# Minibinder variants against a Fagaceae MATH domain protein

A loop tryptophan was the most distinctive residue of the site on this target, a MATH domain-containing protein from Fagaceae. A second loop contributed a neighbouring phenylalanine and tyrosine.

Target sequence: MIKEPPNRIMTWKIENFSKKDKVLYASQVYVVGELKWKILIYPNGFYNEAPKAISVFLDSVDCIAPDYKIFVDFKLRIRDQINNKHAEERAKHWFSASCNDWGFSQLLSRRDLEDASKGFLVDDTLIVEAEIMVMSTVK

Starting 65-residue minibinder: MITEEEVKKLIPFLEVVEIVNVDGGKSAWVLARDPKDPNTYYQIYIVLDEDGNPYVKARGRIRVQ

Computed backbone of the complex, before any changes:
Amino acid sequence: MIKEPPNRIMTWKIENFSKKDKVLYASQVYVVGELKWKILIYPNGFYNEAPKAISVFLDSVDCIAPDYKIFVDFKLRIRDQINNKHAEERAKHWFSASCNDWGFSQLLSRRDLEDASKGFLVDDTLIVEAEIMVMSTVK
Amino acid sequence: MITEEEVKKLIPFLEVVEIVNVDGGKSAWVLARDPKDPNTYYQIYIVLDEDGNPYVKARGRIRVQ
């Protein structure tokens, strides 16, 4: 019987979000499929976007051997903590030692983040998740 | 067509290396270099919004040995 491994969903609670003044924050390291991952967030966006948005990326933490590629079908989301209408995008990407992250520059607009009725920021806490749907290895 | 001028406005802190327009000019792949770290490149996907304005949809980092 094949059991789904635990921790396939990487959940990152970011408390005191309004106080985050750095360009970039990284989550703890998560282990999924015997590989190390982290979530990267740019609270005001990576690029010169207008209006400002939150950028989110999945990063493979220096764990892919040279000459190997890992196909990953994954979702990145910021949870709607009130209505379950999450800000979510799905991607398929070949991770390698050199091509080590992928993600979205405008996963959630700052306007929607700051709208209390939309439920993304509750008690100054943002919940960011990465969910790995499929992983496979090819050399 | 997504133009080099439009790309440079979106990523003014990066050095544009190559632009490839696709989807009849409604999207583009961009290779850019980090001028502060010459071993770091970005693979950038740019699309048009509802009003025809370009924005970065997705990005991946590329580290050259």
């Amino acid at each position: 019987m094949i059991k789904e491994p635990p921790n396939r969903i990487m959940t990152w609670k970011i408390e005191n979000f309004s106080k985050k003044d750095k360009v970039l924050y990284a989550s703890q390291v998560y282990v999924v499929g015997e590989l190390k991952w982290k979530i990267l967030i740019y609270p005001n966006g990576f690029y010169n976007e207008a209006p400002k948005a939150i950028s989110v990326f999945l990063d493979s933490v220096d764990c892919i051997a040279p000459d190997y590629k890992i196909f990953v079908d994954f979702k990145l989301r910021i949870r709607d903590q009130i209505n379950n209408k999450h800000a979510e995008e799905r991607a398929k990407h070949w991770f390698s030692a050199s091509c080590n992250d992928w993600g979205f520059s405008q996963l959630l607009s700052r306007r929607d983040l700051e709208d209390a009725s939309k439920g993304f920021l509750v008690d100054d806490t943002l919940i960011v998740e990465a969910e790995i749907m499929v992983m496979s290895t090819v050399k | 067509m997504i133009t080099e001028e439009e790309v440079k406005k979106l990523i003014p802190f990066l050095e544009v290396v190559e632009i490839v327009n696709v989807d009849g000019g409604k999207s583009a792949w961009v290779l850019a270099r980090d001028p502060k770290d010459p071993n770091t490149y970005y693979q950038i996907y740019i699309v048009l919004d509802e009003d025809g304005n370009p924005y970065v949809k997705a990005r991946g980092r590329i580290r050259v040995q």

All structures and binding outcomes here were computed, not measured in a laboratory.

Initially, the binder's fourth strand ran along target G103 to S105, held by backbone hydrogen bonds. Binder W29, Q43 and A58 lay against the tryptophan, target W102, while F13 met target F46 and Y47. Each variant was compared with the parent sequence, the best design up to that point. Residues belong to the binder unless marked as the target's.

## 1. R63H

With R63H, predicted binding held steady versus the parent sequence. In the C-terminal loop, arginine had made a backbone-to-backbone hydrogen bond with target S98, and histidine preserved it, although V56 lost its bond to target S105. A main-chain contact can be made by many residues, which may explain the tolerance. The replacement was not kept.

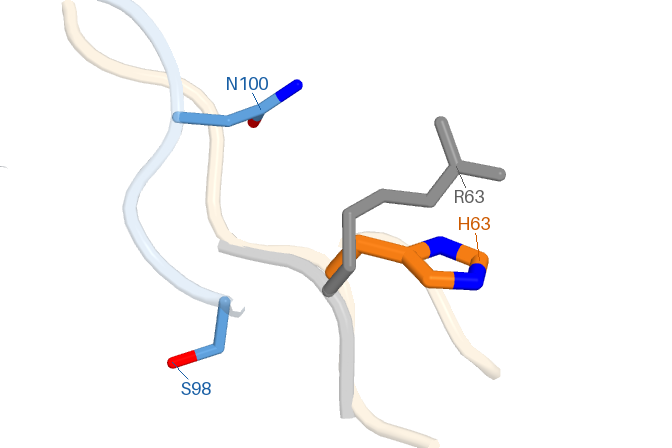
R63H beside target S98 and N100, with the old side chain gray, the new one orange and target residues blue. Only one of the repeated predictions is pictured each time, with dashes for its possible hydrogen bonds; the text follows the consensus of the predictions, so the two can differ.

## 2. Q43L

For the Q43L variant, the predicted strength of binding persisted. Glutamine on the third strand had rested against target W102, whereas leucine only grazed it, and L10 and P12 lost contact with target N48. Extra hydrophobicity apparently offered little when the side chain hardly reached the ring. Q43 stayed.

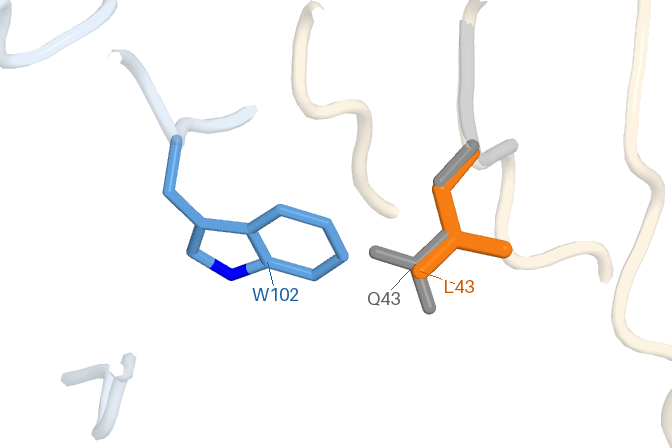
Q43L with target W102.

## 3. K57Q

Under K57Q, the modelled interface became weaker. Lysine on the fourth strand had paired its backbone with target S105, and the glutamine variant could not be placed reliably. Glutamine can make the same backbone bond, so that contact did not explain the decline. The lost positive charge may have mattered, and K57 was retained.

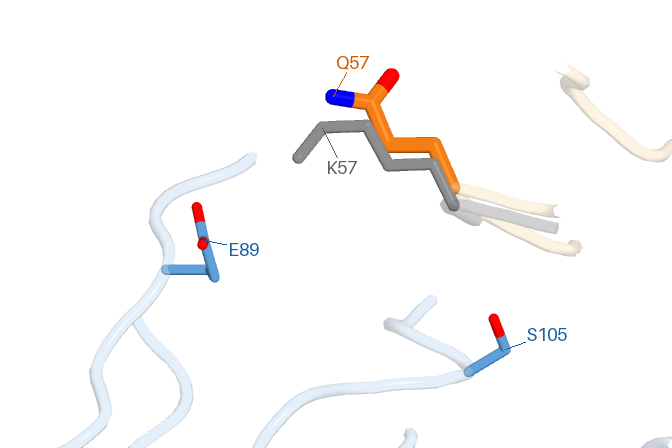
K57Q near target E89 and S105.

## 4. R59E

Given R59E, the model expected greatly improved binding. Arginine on the fourth strand had lain against target F46, Y47 and F57 and formed a salt bridge with target D101. Glutamate gave up the bridge and the F57 contact, but kept the other aromatic contacts and the backbone pairing with target G103. It added hydrogen bonds to target Y47 and to both the side chain and backbone of target S105.

A carboxylate readily accepts bonds from hydroxyls and backbone amides, which probably suited this spot. The binder also shifted: F13 reached target E49 and A50, and L14 met target Y47, while L10, I11 and P12 lost their contacts. This variant became the parent sequence.

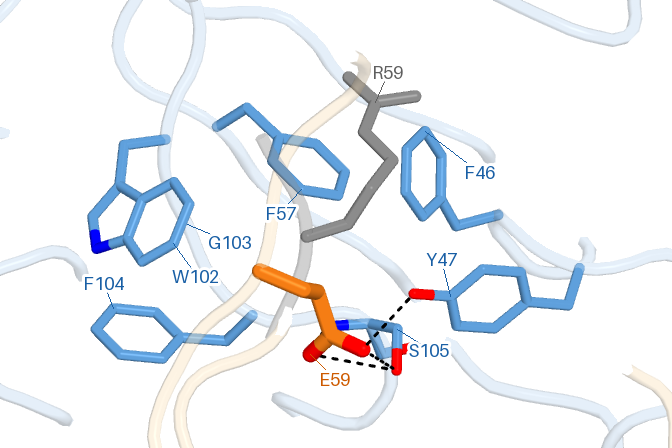
R59E among target F46, Y47, F57, G103 and S105.

## 5. Y42R

Upon Y42R, the complex was predicted to form about as readily. The third-strand tyrosine had leaned on target F46 and Y47. Arginine kept the former contact and hydrogen-bonded to the latter, so its long chain and polar tip seemed able to stand in for the ring. R61 gained a salt bridge with target D101, but E59 lost part of its hold on target S105. The parent was unchanged.

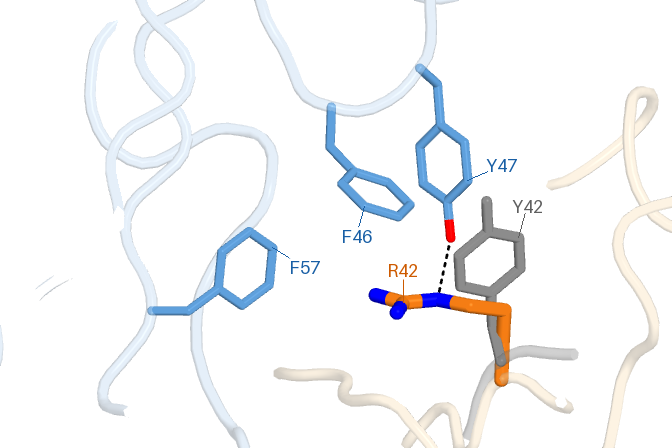
Y42R with target F46, Y47 and F57.

## 6. F13V

With F13V, predicted binding deteriorated sharply. This loop phenylalanine had covered target Y47, E49 and A50, and with valine no dependable arrangement of the complex emerged. A short, branched side chain probably could not span the surface that the ring had covered. F13 remained.

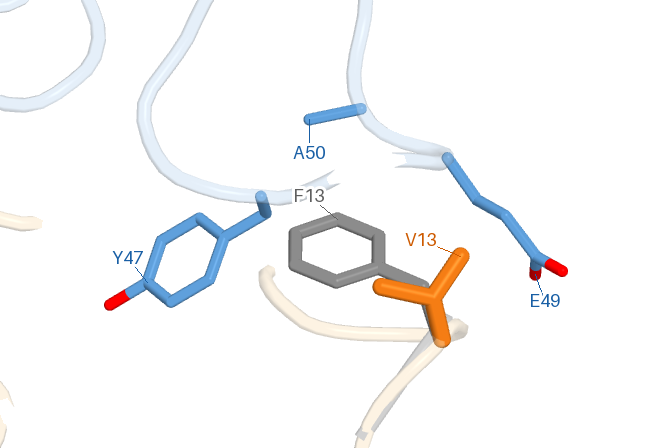
F13V overlaid on the earlier design's pose, with target Y47, E49 and A50.

## 7. G60A

For the G60A variant, the computed strength of binding shrank greatly. The fourth-strand glycine had only brushed target F46, D101 and W102, and the alanine variant's position on the target was uncertain. Such light contact need not mean spare room: glycine may have let the two chains approach closely enough that even a methyl group was costly. Alanine was dropped.

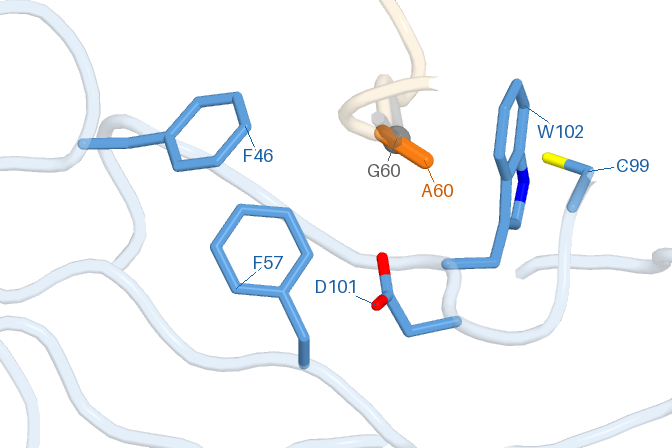
G60A amid target F46, F57, C99, D101 and W102.

## 8. G60I

Under G60I, the predicted interface became much weaker. Isoleucine put a bulky, branched group where glycine had skirted target D101 and W102, and again no trustworthy complex resulted. Because isoleucine normally suits strands, crowding seemed likelier than a poor fit to the strand itself. G60 was kept.

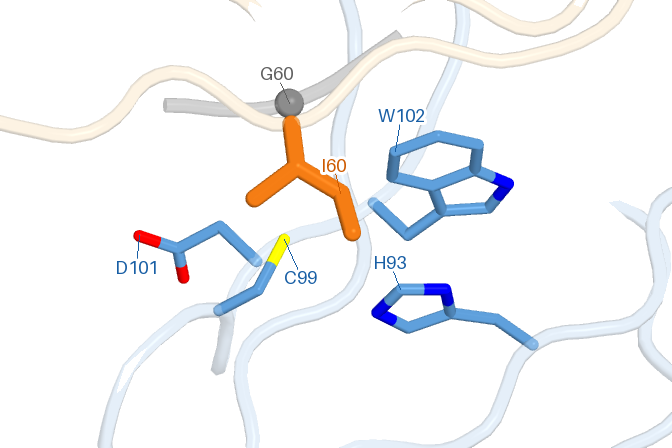
G60I overlaid on the earlier design's pose, with target H93, C99, D101 and W102.

## 9. Y42P

Given Y42P, the model expected severely diminished binding. Tyrosine had contacted target F46 and Y47, while the proline variant found no convincing placement. Proline removes both the long side chain and the backbone amide hydrogen, so it may have disturbed the third strand as well as the interface. It was discarded.

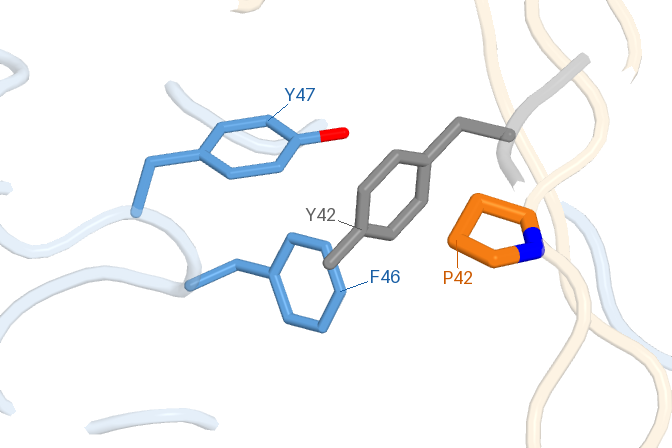
Y42P beside target F46 and Y47.

## 10. W29Y

Upon W29Y, the complex was predicted to form more readily. Tryptophan on the second strand had rested on target W102, yet tyrosine made no consistent target contact in this model. The contacts therefore did not explain the gain, though a smaller ring may have been easier to accommodate. Y29 joined E59 in the parent sequence.

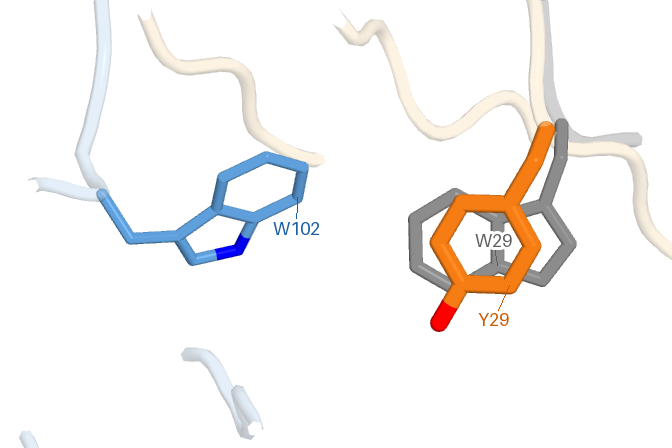
W29Y with target W102.

## 11. L14V+D34E+R63K

With L14V+D34E+R63K, predicted binding improved over the parent sequence. All three positions lay in loops. Valine kept leucine's contact with target Y47. Glutamate preserved aspartate's hydrogen bond to target N48 and, being longer, also reached that residue's backbone and nestled against it. Lysine retained the backbone bond and packing at target S98, but gave up the hydrogen bond to target N100 and salt bridge with target D101 that arginine had by then acquired.

Elsewhere, I44 met target Y47, and K36 lost a salt bridge with target E49. No replacement was tested alone, so the gain could not be assigned. All three were carried forward.

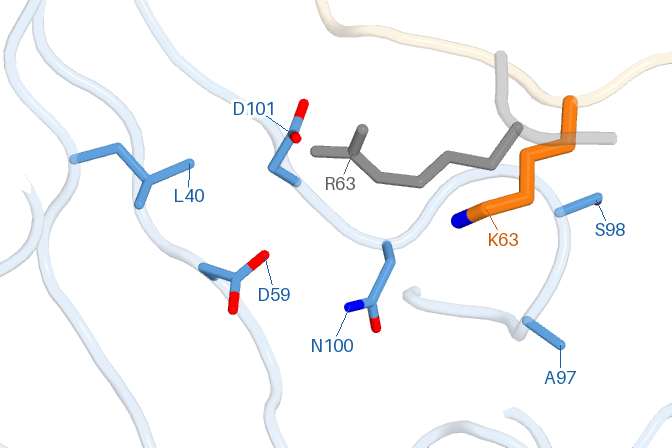
R63K near target S98, N100 and D101.

## 12. F13L+A58F+I62Q

For the F13L+A58F+I62Q variant, the predicted strength of binding fell steeply. In the parent, F13 had covered target Y47, E49 and A50, fourth-strand A58 had sat against target W102 and F104, and loop residue I62 had touched target C99. The variant gave no reliable structure of the complex. A lost ring, added bulk or a new polar group could each have contributed, and none was adopted.

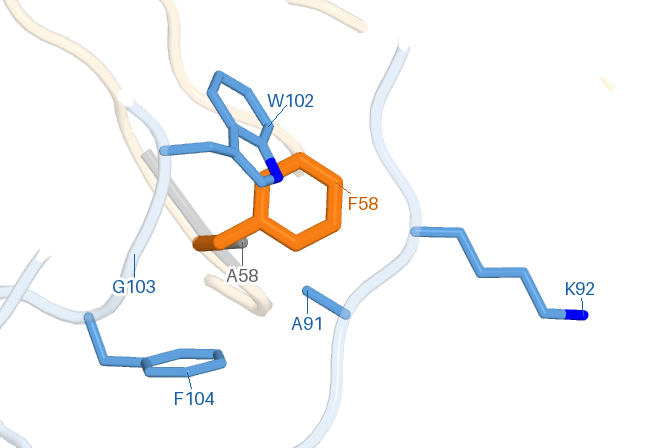
A58F overlaid on the earlier design's pose, with target A91, K92, W102, G103 and F104.

## 13. I44A

Under I44A, the modelled interface became weaker. The third-strand isoleucine had pressed against target Y47, whereas alanine made only glancing contact with target Y47 and W102. Losing hydrophobic cover on the tyrosine probably outweighed the salt bridge that R61 gained with target D101. I44 stayed.

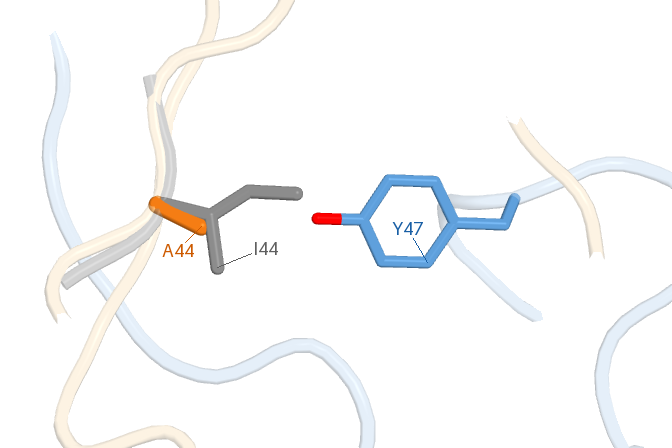
I44A with target Y47.

## 14. Y42F+Q43L+G60A

Given Y42F+Q43L+G60A, the model expected greatly diminished binding. Phenylalanine still met target F46 and Y47, leucine took over glutamine's contact with target W102, and alanine pressed on target D101 and W102, which glycine had merely skimmed. Meanwhile, E34 and K63 lost their packing on target N48 and S98, respectively, and R61 lost its backbone bond to target D101.

On earlier parents, Q43L alone had been neutral and G60A alone very damaging. Alanine was thus the main suspect, although Y42F was never isolated. The set was rejected.

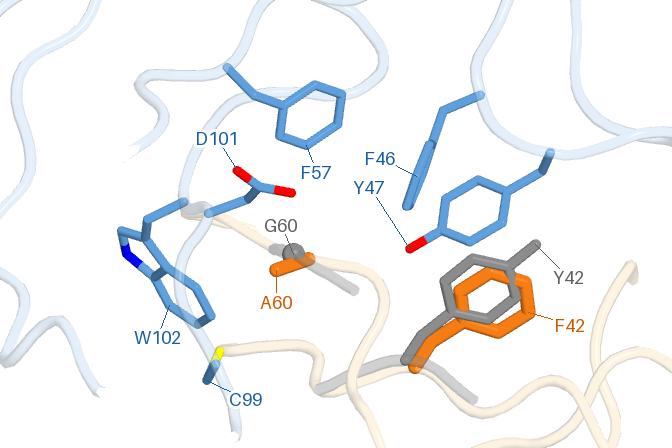
G60A and Y42F with target F46, Y47, F57, C99, D101 and W102.

## 15. Y29P

Upon Y29P, the complex was predicted to form less readily. In this parent, tyrosine had settled against target W102. Proline made no lasting target contact, and R61 lost its backbone bond to target D101. Since tyrosine had earlier helped without a steady contact, disruption of the second strand may have mattered more than the missing packing. Y29 was retained.

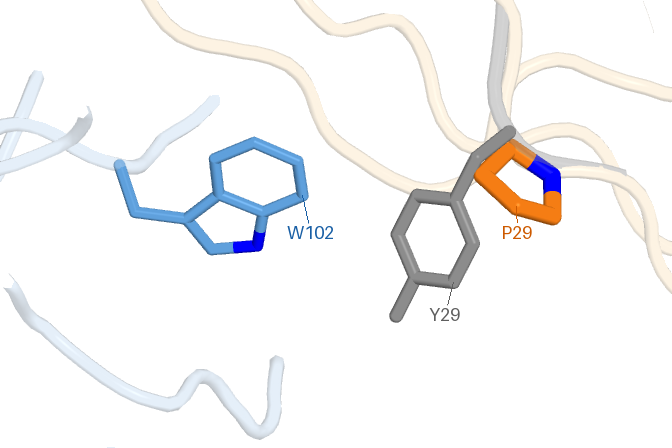
Y29P with target W102.

## 16. E59R

With E59R, predicted binding deteriorated greatly. Restoring arginine removed the carboxylate that had bonded to target Y47 and S105, and the binder could no longer be positioned with confidence. The reversal agreed with variant 4, suggesting that this spot preferred a hydrogen-bond acceptor to a long, positive donor. E59 remained.

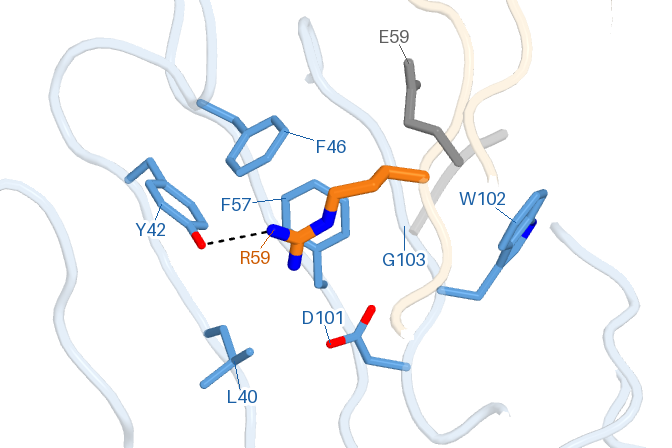
E59R among target Y42, F46, F57, D101, W102 and G103.

## 17. Y42L

For the Y42L variant, the computed strength of binding shrank markedly. Leucine touched target F46 and Y47, as tyrosine had, but E34 lost packing and a hydrogen bond at target N48, and I44 left target Y47. New contacts, a K57 salt bridge with target E89 and E59 against target F57, did not compensate. Given the earlier tolerance of arginine, position 42 may have needed length or a polar tip. Tyrosine was kept.

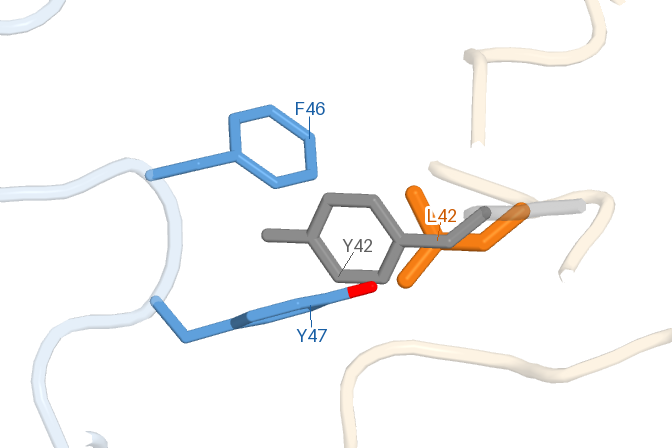
Y42L beside target F46 and Y47.

## 18. F13W

Under F13W, the predicted interface became neither stronger nor weaker. Tryptophan covered target Y47, E49 and A50, like phenylalanine, and extended to target P51. Alongside the valine result, this suggested that an aromatic ring mattered but enlarging it added little. The parent stood.

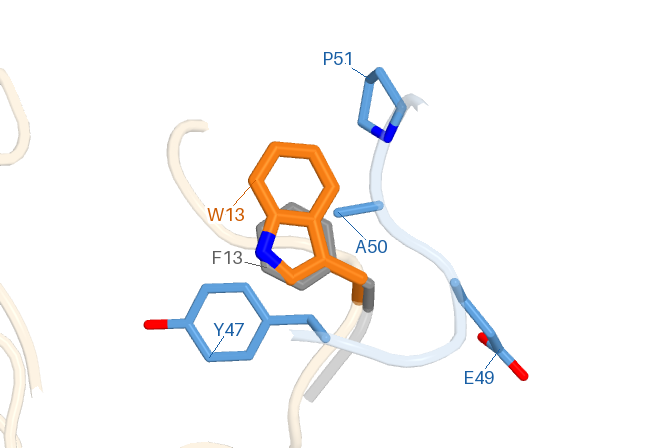
F13W with target Y47, E49, A50 and P51.

## The final design and the target's preferences

The best design was variant 11, carrying L14V+W29Y+D34E+R59E+R63K. Its interface was modelled with confidence, and its predicted binding was far better than that of the start.

Final sequence: MITEEEVKKLIPFVEVVEIVNVDGGKSAYVLAREPKDPNTYYQIYIVLDEDGNPYVKAEGRIKVQ

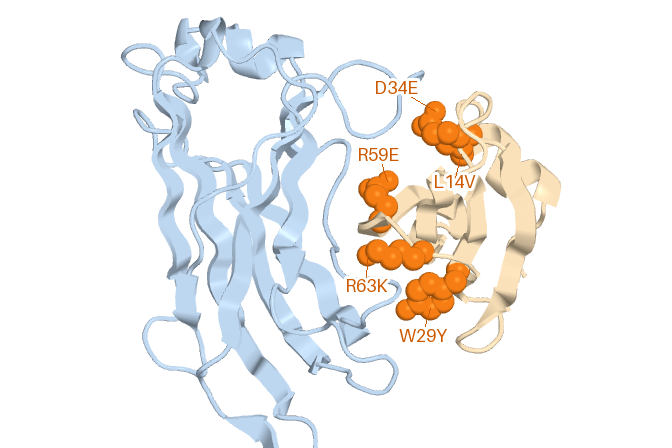
The whole final complex, with the target pale blue, the binder pale orange and side chains that differ from the start as orange spheres.

The predictions favored a fourth strand lying close against target D101 to S105, with glutamate at position 59 bonding to target Y47 and S105 and glycine at 60. Lysine was preferred to glutamine at 57, where it bonded to the backbone of target R90 in the final model.

Around target F46 and Y47, they favored an aromatic ring at 13, a substantial hydrophobic side chain such as isoleucine at 44, and a long, polar-tipped residue at 42, either tyrosine or arginine. Beside target W102, tyrosine was preferred to tryptophan at 29. V14, E34 and K63 were supported only as a group, while positions 43 and 63 each tolerated an alternative.

The predictions argued against arginine at 59, added bulk at 60, small side chains at 13 or 44, leucine at 42, and proline at strand positions 29 or 42.